# Shaping a minibinder for a putative bacterial pterin-4-alpha-carbinolamine dehydratase

Target sequence: MPNPLNEKEISEALTHLPGWSYDDSKITKKYHFKHFKEAMSFIIRVGFEAEAANHHPTIKNTYNIVKISLNTHDADNKVTNHDIDLAKTIEHFCWTDKA

Starting binder, 81 residues: DEDEDEDEEDEDEKNFRMEVEVSDKKGIQMRIIFRGKPYTFRLSGKLENATADVKAEAKKNGLPKSAYRIVRRIFRKMLNQ

The site on this putative dehydratase centres on a helical surface, where target Phe36, Met40, Ile43, Ile44, Gly47 and Phe48 form a nonpolar strip. Charged target Lys37, Arg45 and Glu51 border it, and a target loop and strand, His56 to Thr62, lie alongside.

Every structure and binding outcome here comes from computation, not from measurement. Each candidate is made from the best design so far and compared with it. Residues belong to the binder unless marked as the target's.

## The helical strip and its charged border

What happens with isoleucine in place of both Val20, in the first strand, and Lys77, in the third helix?

Result: The candidate ranks better, and both edits carry forward. Val20 touches target Ile43, while the longer Ile20 also reaches target Met40 and Ile44. Ile77 trades a salt bridge with target Glu38 for packing against target Lys37. Added nonpolar contact plausibly outweighs that loss and Met78's lost hydrogen bond to target Arg45.

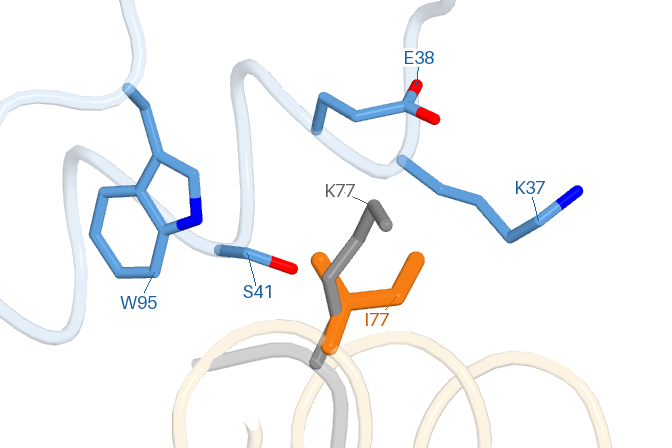
Isoleucine (orange) in place of Lys77 (gray), with target Lys37, Glu38, Ser41 and Trp95 in blue. In every panel, a dashed line is a polar contact in that particular model; the text goes by what most predictions agree on, which may be fewer bonds.

What about isoleucine in place of Glu13, in the first helix, and asparagine in place of Phe16, in the first strand?

Result: Predicted binding is far weaker. Glu13 forms a salt bridge with target Lys37, and Phe16 rests against target Phe36. The replacements offer neither charge nor ring, and the binder cannot be placed reliably.

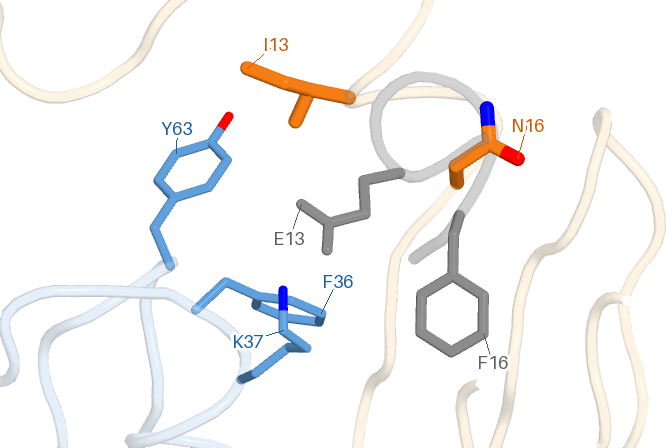
Ile13 and Asn16 overlaid on the earlier pose, near target Phe36, Lys37 and Tyr63.

How does the binder fare with phenylalanine in place of Leu47, in the second helix, and tyrosine in place of Met78, in the third?

Result: It ranks far worse. Both original residues contact target Arg45 and Phe48, and Met78 also meets target Ser41 and Ile44. Rigid rings may fit poorly here, though no dependable pose shows this.

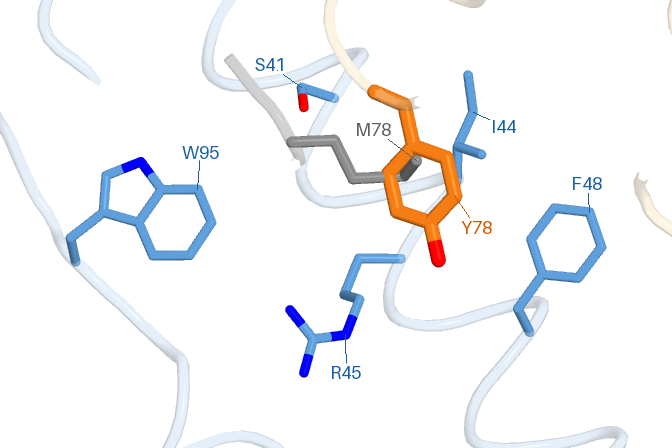
Tyrosine in place of Met78, beside target Ile44, Arg45 and Phe48.

And with threonine in place of Ile77 and tryptophan in place of Met78?

Result: The pair is predicted to be very damaging, and the pose is uncertain. Threonine offers target Lys37 less nonpolar surface, while tryptophan may crowd the space methionine fills beside target Ile44.

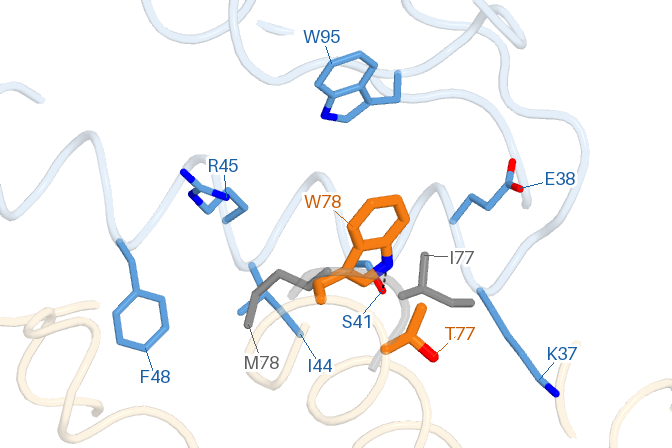
The Thr77 and Trp78 edits, near target Lys37, Ser41, Ile44 and Phe48.

What follows from leucine in place of Met18, in the first strand, and tryptophan in place of Ile70, in the third helix?

Result: The modelled interaction gets much weaker. Leu18 keeps target Met40 and adds target Ile44, and Trp70 packs against target Phe36 and Lys37, where Ile70 only grazes the lysine. However, Ile20 loses target Met40 and Val22 loses target Ile59, so local gains may disturb the fit elsewhere.

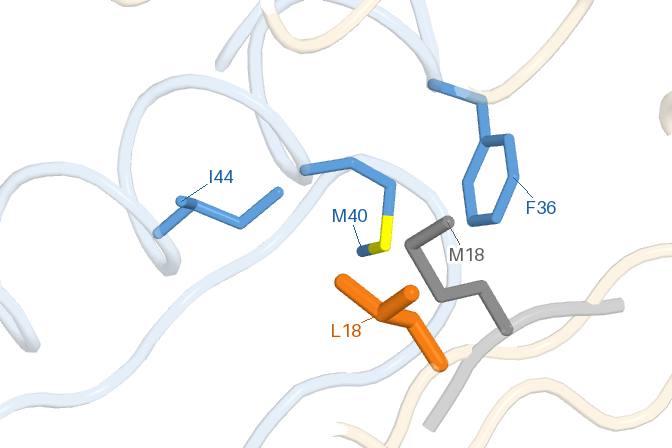
Leucine in place of Met18, with target Phe36, Met40 and Ile44.

What do glutamine in place of Ile20 and glycine in place of Met78 do?

Result: The candidate ranks far worse, with no trustworthy pose. Both original side chains cover target Ile44. Making one polar and removing the other probably strips packing from the centre of the interface.

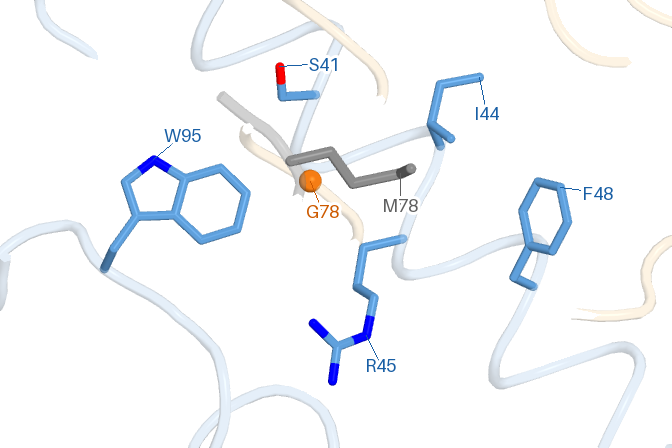
Glycine in place of Met78, opposite target Ser41, Ile44, Arg45 and Phe48.

## Around target Gly47 and Phe48

What is the effect of leucine in place of Ser23, in a loop, and threonine in place of Ile28, in the second strand?

Result: Predicted binding is much weaker, and the binder's position is unresolved. Ser23 is peripheral, but Ile28 lies over target Gly47 and Phe48, a nonpolar patch that a smaller, polar side chain may cover poorly.

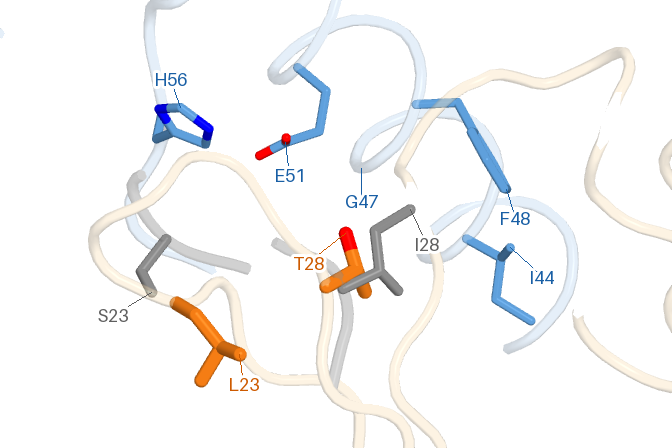
Leu23 and Thr28 overlaid on the earlier pose, near target Gly47, Phe48 and His56.

What if leucine in place of Ser23 comes with phenylalanine in place of Leu47?

Result: This ranks far worse. Leu23, like serine, only brushes target Glu51 and His56, and Phe47 keeps leucine's contacts with target Arg45 and Phe48. Val22 loses target Ile59, but the contacts hardly explain so large a drop.

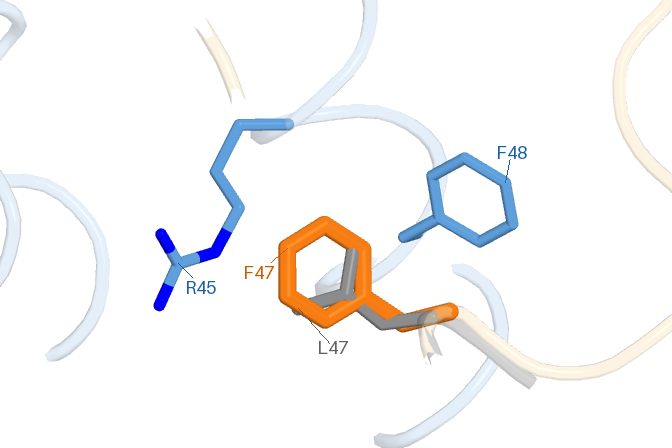
Phenylalanine in place of Leu47, beside target Arg45 and Phe48.

How about proline in place of Gly27, in the loop, and valine in place of Ile28?

Result: The modelled interaction gets far weaker, and no reliable pose emerges. Gly27 skims target Glu51, and proline would restrict its backbone. Valine stays nonpolar but may be too short to cover target Gly47 and Phe48.

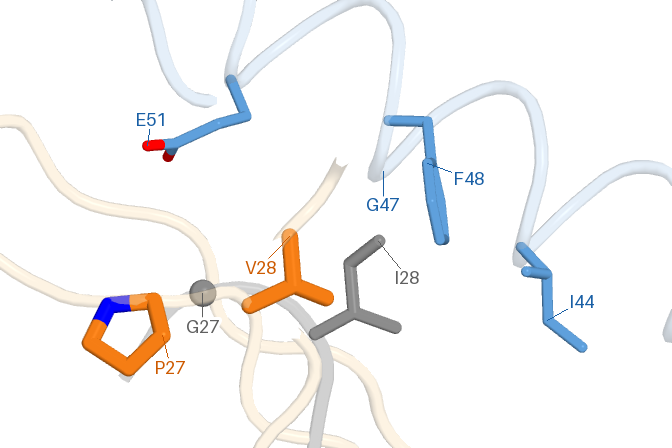
The Pro27 and Val28 edits, near target Gly47, Phe48 and Glu51.

Where do asparagine in place of Ile28 and phenylalanine in place of Leu47 leave the design?

Result: It ranks far worse. Both original residues press against target Phe48, and a polar amide and a bulkier ring could each spoil that fit. The new contacts are too uncertain to tell.

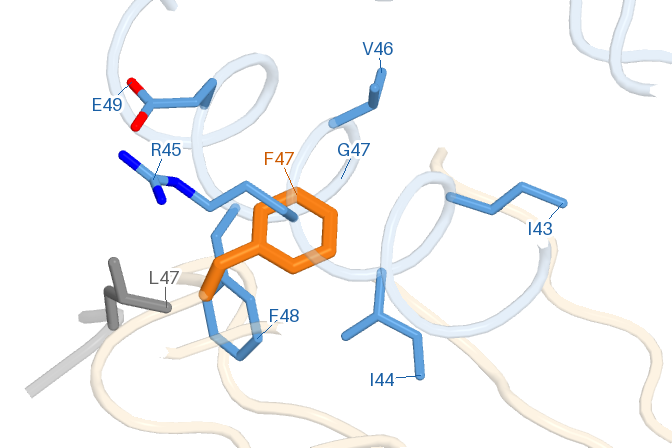
Phe47 overlaid on the earlier pose, near target Ile44, Arg45 and Phe48.

What comes of tyrosine in place of Leu47 and asparagine in place of Ile74, in the third helix?

Result: These edits are predicted to be very damaging. Ile74 contacts target Lys37, Met40 and Ser41, and asparagine may disturb that packing. Equally, tyrosine may fit badly against target Phe48. Without a credible pose, the cause stays open.

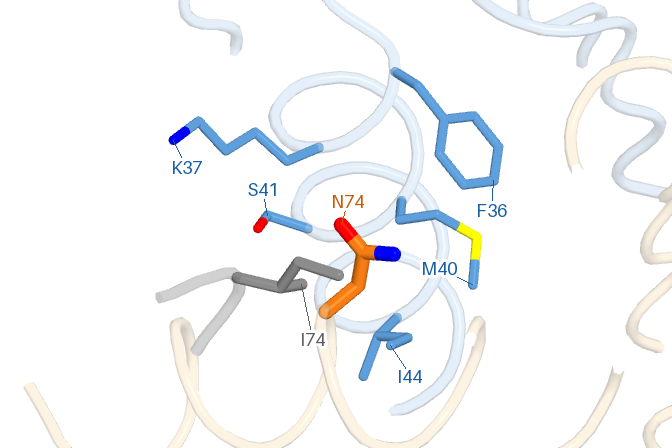
Asparagine in place of Ile74, near target Lys37, Met40 and Ser41.

And glycine in place of Leu47, with tyrosine in place of Ile77?

Result: Predicted binding is far weaker, with no settled placement. Glycine withdraws the side chain facing target Arg45 and Phe48 and may loosen the binder's helix, while tyrosine adds bulk where Ile77 meets target Lys37 and Ser41.

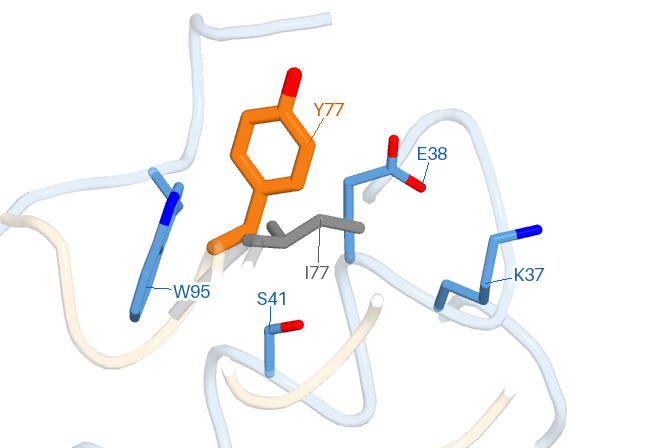
Tyr77 overlaid on the earlier pose, near target Lys37, Glu38 and Ser41.

## The binder's loops and neighbouring contacts

What changes with glutamate in place of Asp1, at the chain's start, and histidine in place of Asp24, in the loop?

Result: The candidate ranks better and becomes the best design so far. Position 1 has no lasting target contact either way. Asp24 packs against target His56, whereas His24 only grazes target Asn54 and His56, so the contacts do not explain the gain.

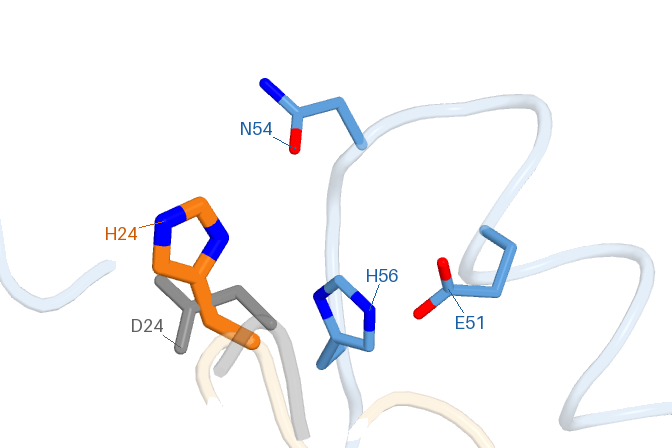
Histidine in place of Asp24, near target Glu51, Asn54 and His56.

How do glutamine in place of Val22, in the loop, and glutamate in place of Arg73, in the third helix, fare?

Result: The modelled interaction gets much weaker. Gln22 exchanges valine's packing against target Gly47 and Ile59 for a hydrogen bond to that glycine's backbone and contact with target His56. Glu73 removes a like-charge pairing with target Lys37. Yet Ile20 loses target Met40 and Leu43 loses target Phe48, suggesting that the polar gains cannot repay lost packing.

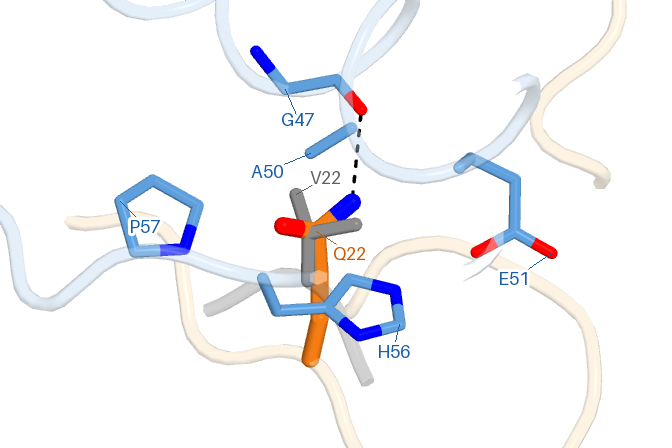
Glutamine in place of Val22, near target Gly47 and His56, with the old binder overlaid on the new pose.

What about glutamate in place of Phe16 and alanine in place of Ser23?

Result: The pair ranks far worse. Neither new residue holds a steady target contact, so the ring packing against target Phe36 disappears. Glu13's salt bridge and Met18's contact with target Met40 go too, apparently outweighing gains such as Phe75 reaching target Phe48.

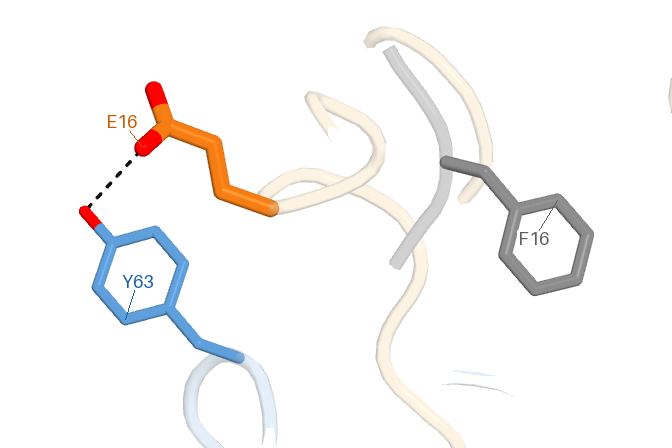
Glutamate in place of Phe16, with target Tyr63 and the old binder overlaid on the new pose.

What happens with proline in place of Val22 and isoleucine in place of Phe75, in the third helix?

Result: Predicted binding is much weaker. Pro22 gives up valine's contacts with target Gly47 and Ile59 and finds no steady substitute. Ile75 still touches target Ile44, but Ile20 loses target Met40. Thinner packing may be responsible.

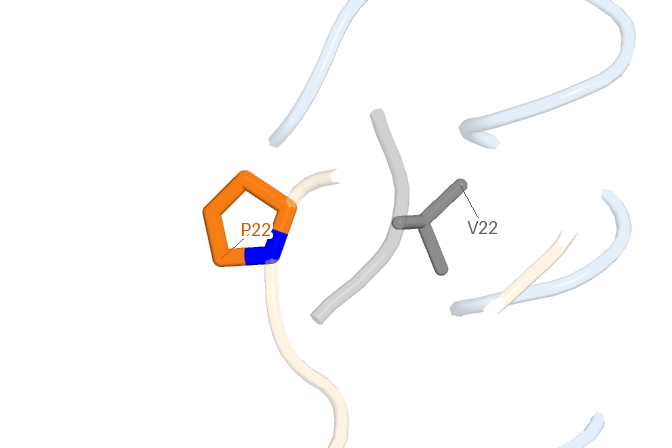
Proline in place of Val22, with the old binder overlaid on the new pose and no target residue close enough to draw.

How about phenylalanine in place of Leu47 and isoleucine in place of Met78?

Result: The candidate ranks far worse, and its pose is unreliable. Both replacements are nonpolar, so shape may be the problem where leucine and flexible methionine meet target Arg45 and Phe48.

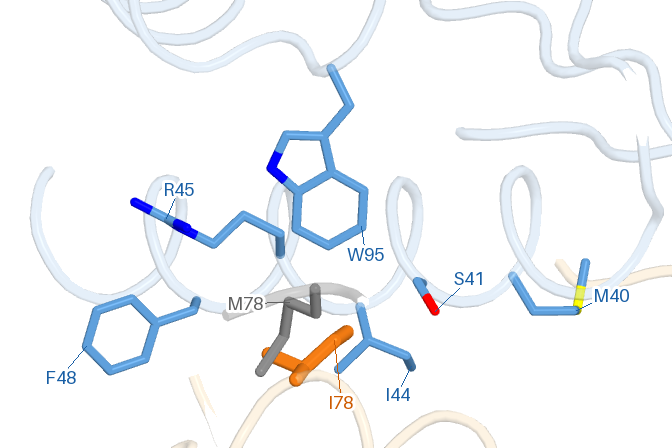
Isoleucine in place of Met78, near target Ser41, Ile44, Arg45 and Phe48.

What if proline in place of Val22 comes with serine in place of Ile74?

Result: This pair is predicted to be advantageous, and both edits are kept. The pose shifts: Pro22 meets target Pro57 and Thr58, while Ser74 only skims the helix that Ile74 packs against. Phe16 gains target Met40 and Met18 gains target Ile43, although Glu13's salt bridge breaks and Ile20 leaves target Met40 and Ile44. Since proline fares badly alongside Ile75, its value seems to depend on context, with the small serine perhaps letting the binder settle differently.

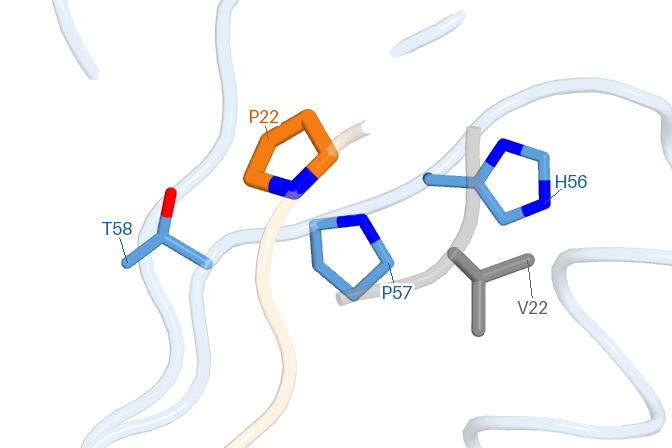
Proline in place of Val22, near target His56, Pro57 and Thr58, with the old binder overlaid on the new pose.

What follows from arginine in place of Gly45, in a loop, and leucine in place of Phe75?

Result: The modelled interaction gets much weaker. Arg45 forms a salt bridge with target Glu51, which glycine only brushes, while Leu75 keeps target Ile44 but loses target Phe48. Met18's hydrogen bond to target Asn61 and Glu19's salt bridge with target Lys60 also vanish, and together these losses probably outweigh the gains.

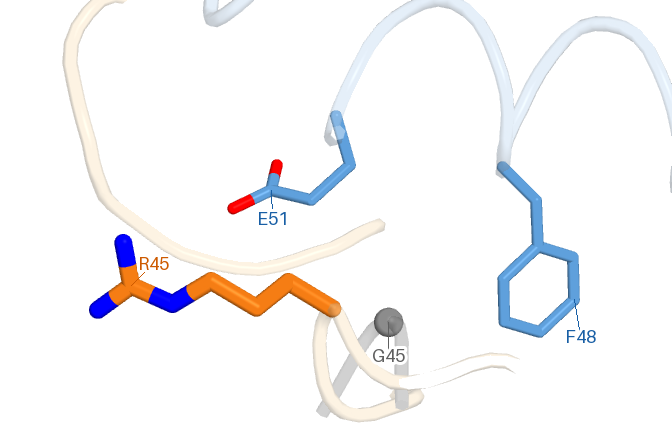
Arginine in place of Gly45, beside target Phe48 and Glu51.

## The whole interface

The best design overall: EEDEDEDEEDEDEKNFRMEIEPSHKKGIQMRIIFRGKPYTFRLSGKLENATADVKAEAKKNGLPKSAYRIVRRSFRIMLNQ

It carries Glu1, Ile20, Pro22, His24, Ser74 and Ile77, ranks far better than the start, and has a confidently predicted interface.

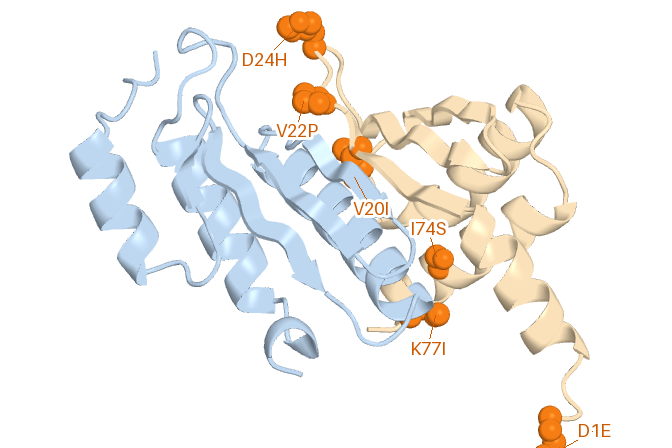
The final complex, with the target pale blue, the binder pale orange and side chains that differ from the start as orange spheres.

The predictions favor closely fitted nonpolar cover for the target's helical strip: aromatic Phe16 and flexible Met18 around target Met40, Ile20 against target Ile43, and aliphatic Ile28, Leu47 and Met78 with aromatic Phe75 around target Phe48. Alongside, the first strand makes backbone hydrogen bonds to target Ile59 and Asn61, and acidic Glu19 pairs with target Lys60. Proline at 22 is favored together with a small serine at 74.

Because edits come in pairs, single-position lessons remain inferences. Still, the predictions argue against losing the rings at 16 and 75, shorter or polar residues at 28, rings or glycine at 47 and 78, branching at 78, and new polar contacts bought at the expense of existing packing.